Nanobody design against a bacterial YbjN domain-containing protein

The target was a YbjN domain-containing protein from bacteria, and the binder was a 115-residue nanobody. All structures and binding effects here were computed rather than measured, and may be mistaken.

Target sequence: MITDFLHKCGDTDKEFVSENEWWVVSGSVKVQIFLTNMEENAELVVAANLFPYPEQNAEVNAYVLKLNGTLKLKGVSFGIRNQHLILSYIRPVQGLDPGELEWIIASIAVIADEYDDFLIEKFKL

Starting nanobody: QVQLQESGGGLVQAGGSLRLSCAVSGISVNWVSTYWYRQAPGKQRELVAIINFFGVMFYADSAKGRFTISRDNTKNTVYLQMDNLKPEDTAVYYCNANTGRGSYWGQGTQVTVSS

The site lay across strands and adjoining loops of the target. It included an acidic stretch (E15, E19, E21), nonpolar side chains (W23, F34, A47, I86) and a polar segment from R81 to H84. Numbering is sequential along each chain, with no antibody scheme. A script chose the edits, all in the nanobody, and each design was built on and compared with the current lead, initially the starting sequence.

The first design was I50S+R101H. In CDR2, I50 rested against target E21, while R101 in CDR3 had no stable contact. Predicted binding was improved, and the pair was carried forward. S50 only grazed E21 and H101 formed no lasting contact either, so the interface offered no clear explanation.

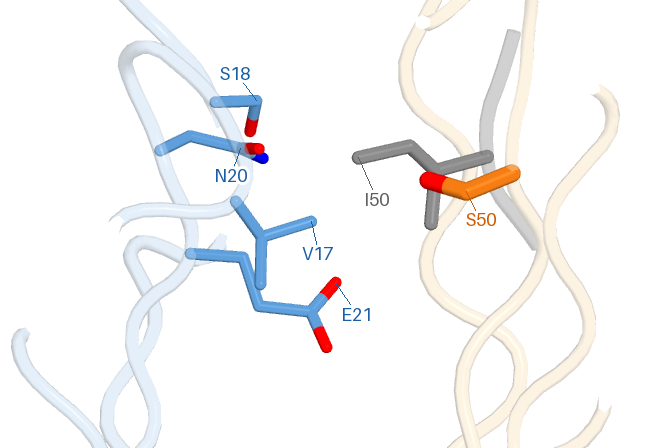
I50S near target V17, S18, N20 and E21, with the old side chain gray, the new one orange and target residues blue. Each close-up shows one of several predicted models, with close polar atoms joined by dashes; the description keeps to bonds found in a majority of the models.

N30D+T99D+G100S edited CDR1 and CDR3. N30 lay against target N82 and hydrogen-bonded to it through its backbone; T99 brushed target N49, and G100 brushed target W23 and K30. The combination was expected to enhance affinity and became the current lead. D30 kept the N82 contacts, S100 stayed peripheral, and the D99 backbone gained a hydrogen bond to K30. That bond, and an acidic group near the lysine, may have helped, though the edits were not separated.

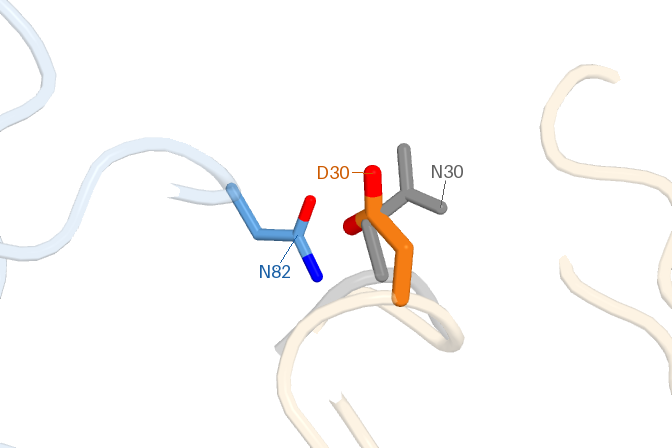
N30D beside target N82.

W31P+F53W+F58N replaced three aromatic residues. In CDR1, W31 covered target P52, Q83 and H84 and hydrogen-bonded to N82 and Q83. In CDR2, F53 sat among target N49, R81, N82 and H84, and F58 lay over target S18 and N20. Predicted binding was greatly reduced. P31 kept H84 and bonded to N49, but lost the other tryptophan contacts. W53 reached target Q32, A47 and I86, N58 bonded to N20, and the nanobody's F54 lost I86. The new bonds probably could not repay the disturbed aromatic packing.

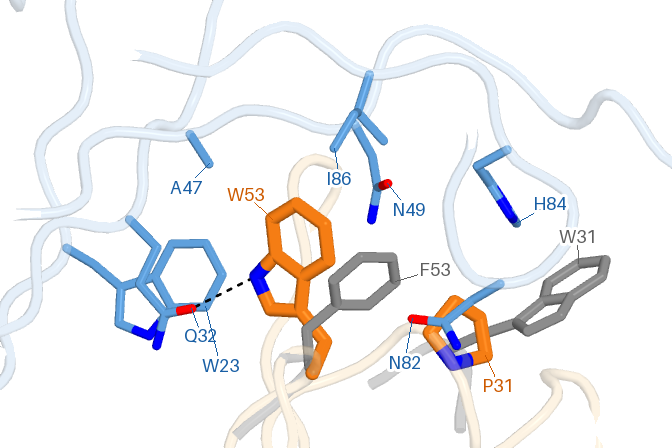
F53W and W31P with target W23, Q32, A47, N49, N82, H84 and I86.

G55D altered a CDR2 glycine that only skimmed target R81. The edit was expected to reduce affinity and was set aside. D55 formed a salt bridge with R81, and nanobody S100 gained bonds to the target backbone, while D99 lost its bond to K30. These contacts did not clearly account for the decline; an exposed salt bridge may earn little, since both charges are already well solvated.

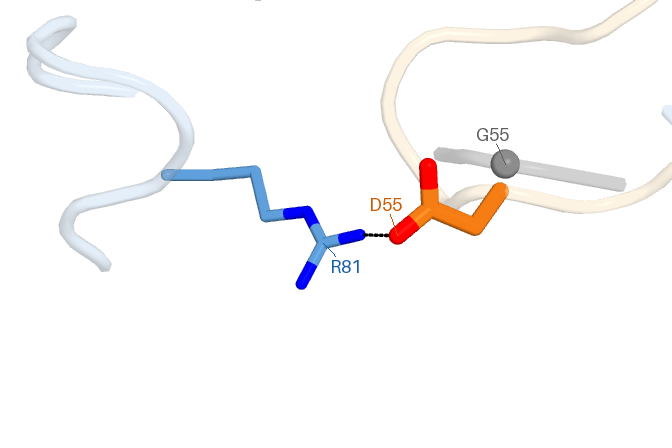
G55D beside target R81.

F58R put a positive charge in place of the ring lying over target S18 and N20. Predicted binding fell sharply, and the complex could not be modelled reliably. Despite the acidic target residues nearby, a flexible arginine was probably a poor substitute for a flat nonpolar surface.

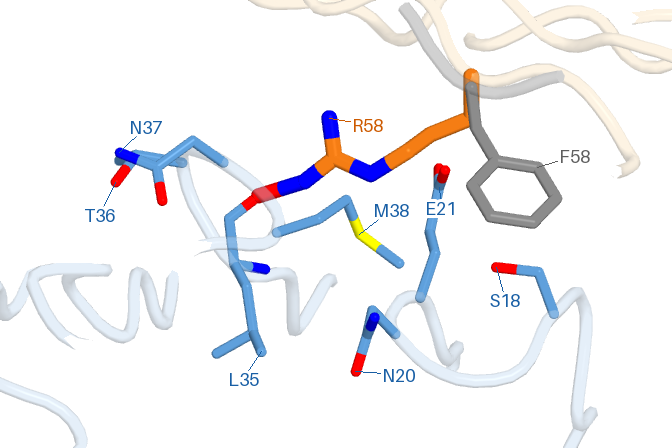
F58R with target S18, N20, E21 and L35 to M38.

In CDR1, S33H enlarged a serine that hydrogen-bonded to target Q32. A large reduction in affinity was expected, and no trustworthy binding arrangement emerged. The position may have had room for a small hydroxyl group but not for an imidazole ring.

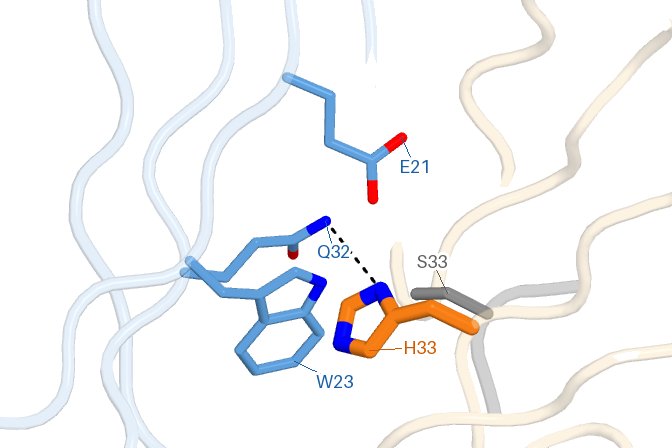
S33H with target E21, W23 and Q32.

Y35R+F54Y came next. Y35 in CDR1 leaned on target V17 and E21 and hydrogen-bonded to E21 and W23. F54 in CDR2 nestled among target F34, A47, R81 and I86. Predicted binding was strongly reduced, leaving the nanobody's placement uncertain. Arginine could have lost the tyrosine's fit, or the added hydroxyl at 54 could have clashed with a largely nonpolar pocket.

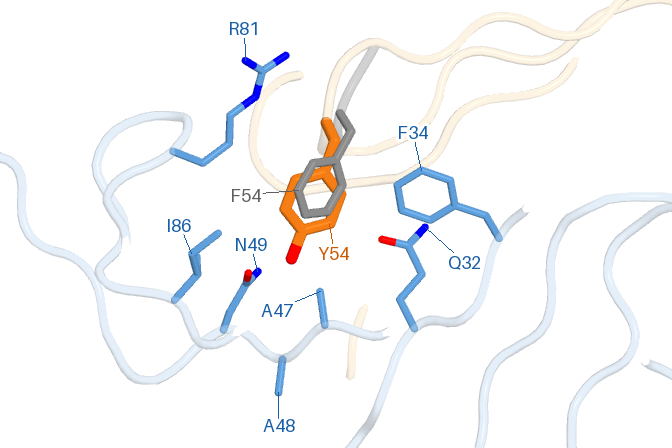
F54Y with target Q32, F34, A47, A48, N49, R81 and I86.

Y35F+N52Y removed the hydroxyl from the tyrosine bonded to target E21 and W23, and enlarged a CDR2 asparagine in faint contact with target E21, Q32 and F34. The pair was expected to reduce affinity severely. No dependable model of the complex resulted. Phenylalanine cannot make the tyrosine's side-chain hydrogen bonds, and a ring at 52 may have crowded the interface, but the two effects could not be told apart.

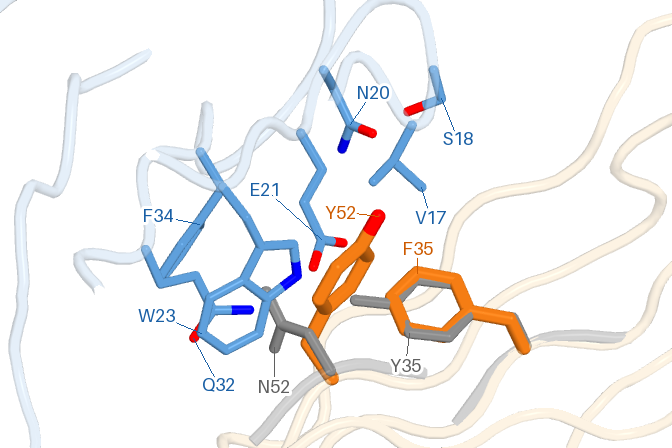
Y35F and N52Y laid onto the earlier design's pose, with target V17, S18, N20, E21, W23, Q32 and F34.

N98Q lengthened by one methylene a CDR3 side chain that rested on target W23. Predicted binding was improved, making this the current lead. Q98 kept that packing and added hydrogen bonds to target E15, W23 and K30. The extra reach probably let the amide, which both donates and accepts hydrogen bonds, meet partners that asparagine could not.

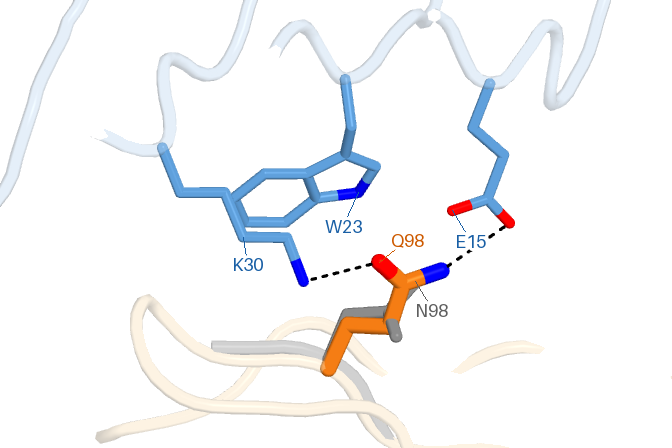
N98Q with target E15, W23 and K30.

F53W was then made alone, enlarging the ring set among target N49, R81, N82 and H84. It was expected to reduce affinity substantially. W53 hydrogen-bonded to Q32 and reached A47 and I86, but no longer lay against N82 or H84. Nanobody F54 lost target I86, and W31 lost target P52. The indole seemed to intrude on its neighbour's space, gaining contacts at the expense of the surrounding fit.

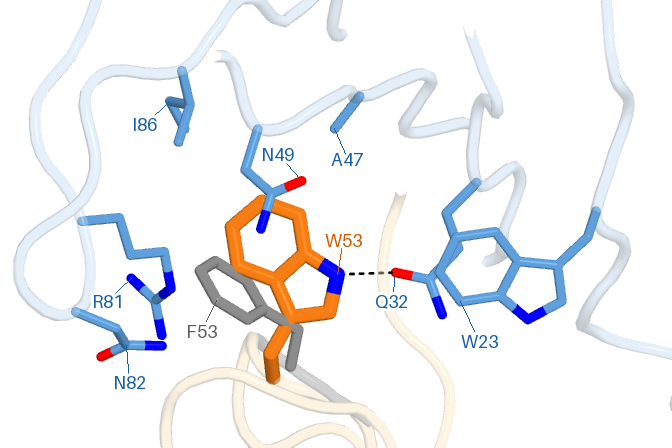
F53W with target W23, Q32, A47, N49, R81, N82 and I86.

F53L+G55S changed the same phenylalanine along with the glycine at the edge of target R81. Predicted binding was much reduced. L53 made backbone hydrogen bonds to R81 and N82 but lost the ring's packing, while S55 remained marginal. Leucine probably underfilled the space, although a cost from the serine could not be excluded.

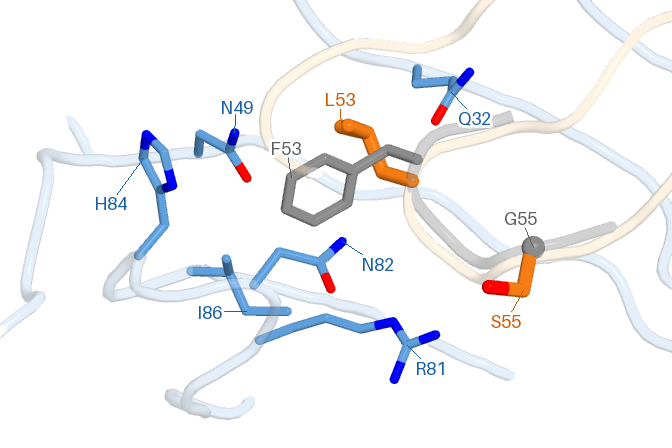
F53L and G55S with target Q32, N49, R81, N82, H84 and I86.

In Q98Y+S100N, the outgoing glutamine bonded to target E15, W23 and K30, and the serine lightly contacted K30 and N49. This design was expected to reduce affinity. Y98 still bonded to E15 and lay against W23, but the hydrogen bonds to W23 and K30 disappeared, as did nanobody D99's bond to K30. N100 gained a bond to the N49 backbone, apparently too little to offset the thinner polar network.

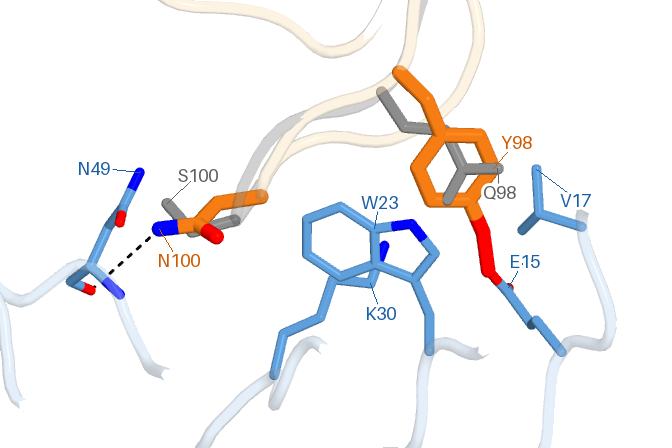
Q98Y and S100N with target E15, V17, W23, K30 and N49.

F58R was tried again on the current lead, which now carried Q98 and whose F58 covered target S18, E19 and N20. Predicted binding was heavily reduced. This time R58 could be placed, and it hydrogen-bonded to the backbone of target L35 without forming a salt bridge to E19. Losing the ring's cover of the target loop was the likely cost.

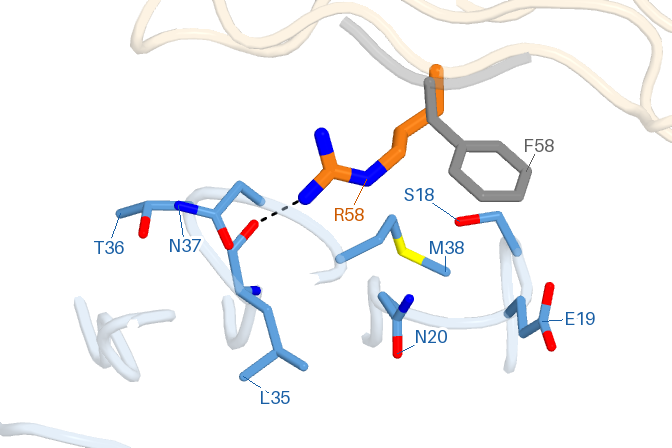
F58R with target S18, E19, N20 and L35 to M38.

W31S+F53W+F58N revisited the aromatics facing target P52 and Q83 (W31), N49 and R81 (F53), and S18 to N20 (F58). Predicted binding was reduced, and the current lead stood. S31 made only glancing contacts, N58 bonded to N20, and W53 again took I86 from nanobody F54. The decline was smaller than for F53W alone. A small residue at 31 might have eased the indole's fit, but the contacts did not settle this.

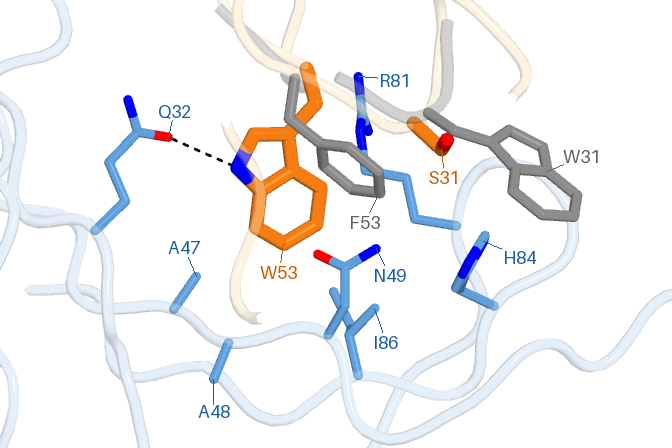
F53W and W31S with target Q32, A47, A48, N49, R81, H84 and I86.

Y35N+S50Y+F54L shrank the tyrosine bonded to target E21 and W23, enlarged the serine grazing E21, and replaced the ring beside target F34 and I86. A steep loss of affinity was expected. The complex had no reliable structure, so any explanation was tentative: two well-seated rings were gone, and the new one at 50 may not have fitted.

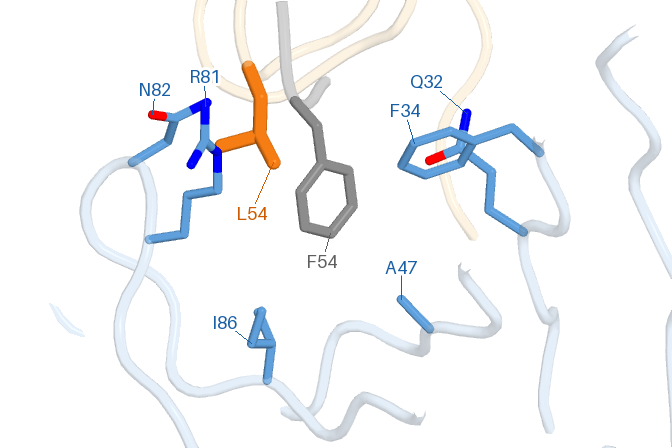
F54L laid onto the earlier design's pose, with target Q32, F34, A47, R81, N82 and I86.

S50I+G55D restored the original isoleucine and reintroduced the aspartate, at positions that had only slight contact with target E21 and R81, respectively. The pair was expected to enhance affinity and was adopted as the current lead. I50 rested against E21 and D55 formed its salt bridge with R81. Nanobody N52 gained a hydrogen bond to E21, and the F53 backbone gained one to R81. G55D had lowered predicted binding on the earlier S50, N98 background, so its value may depend on context, or isoleucine may have supplied the gain.

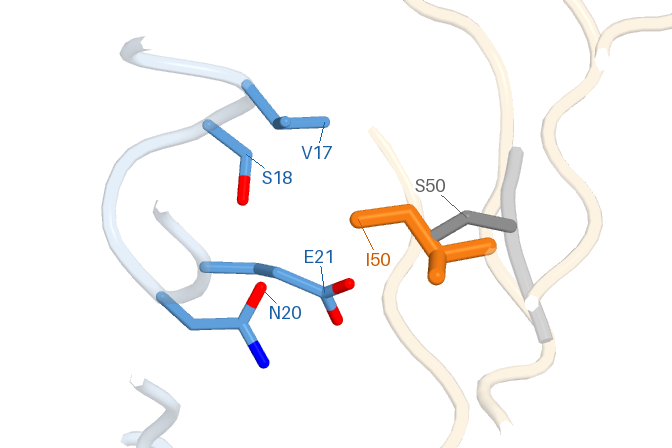
S50I with target V17, S18, N20 and E21.

F54K+Q98G replaced the ring among target F34, A47, R81 and I86 and deleted the side chain bonded to target E15, W23 and K30. Predicted binding was drastically reduced, with no credible docked structure. Lysine would bring a charge into a nonpolar pocket beside an arginine, and glycine could keep none of the amide's bonds; either might have sufficed.

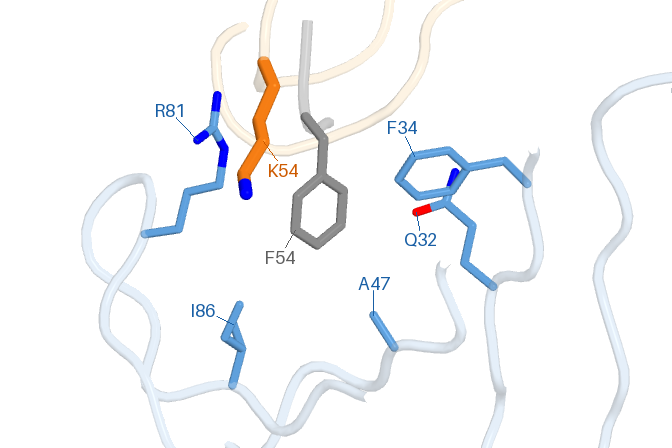
F54K laid onto the earlier design's pose, with target Q32, F34, A47, R81 and I86.

F54H+Q98V edited the same pocket-filling phenylalanine and hydrogen-bonding glutamine. Affinity was expected to be far lower, and the binding geometry was unresolved. Histidine is smaller and more polar than phenylalanine, and valine has no polar group, so both contact patches were probably weakened.

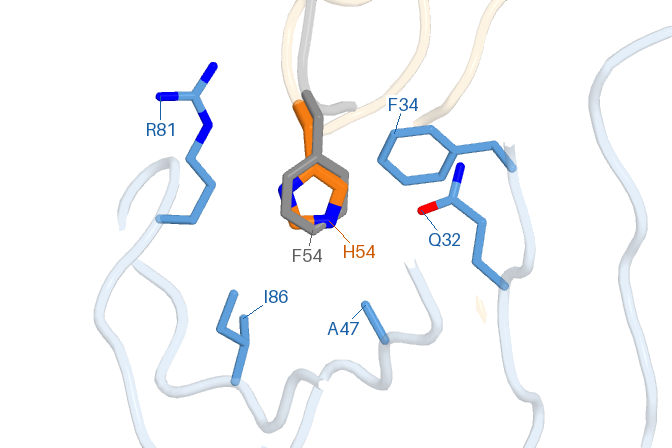
F54H with target Q32, F34, A47, R81 and I86.

The best design overall was the one produced by S50I+G55D. It differed from the start by N30D+G55D+N98Q+T99D+G100S+R101H, had a confidently modelled interface, and was expected to bind far more strongly.

Final nanobody: QVQLQESGGGLVQAGGSLRLSCAVSGISVDWVSTYWYRQAPGKQRELVAIINFFDVMFYADSAKGRFTISRDNTKNTVYLQMDNLKPEDTAVYYCNAQDSHGSYWGQGTQVTVSS

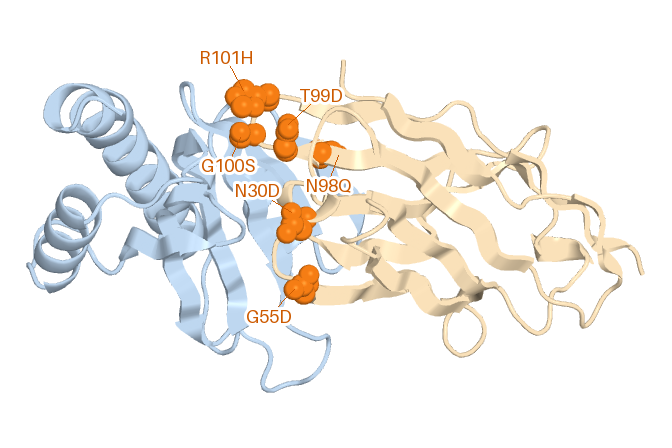
The whole final complex, with the target pale blue, the nanobody pale orange and side chains that differ from the start as orange spheres.

The predictions favored a binder that kept its aromatic side chains: F53 against target N49 and the R81 to H84 segment, F54 in the pocket by target F34, A47 and I86, F58 over target S18 to N20, W31 on target P52 and H84, and Y35 bonded to target E21 and W23. Single edits supported this at 53 and 58, while the case for 31, 35 and 54 rested on combined edits.

Around these rings, the models favored polar groups of matching reach, namely a small serine at 33 for target Q32 and glutamine at 98 for target E15, W23 and K30. Aspartate at 55, facing target R81, was favored only when introduced with I50 on the Q98 background. The predictions argued against a larger ring or a leucine at 53, arginine at 58, histidine at 33, and trading a well-fitted aromatic surface for an extra hydrogen bond.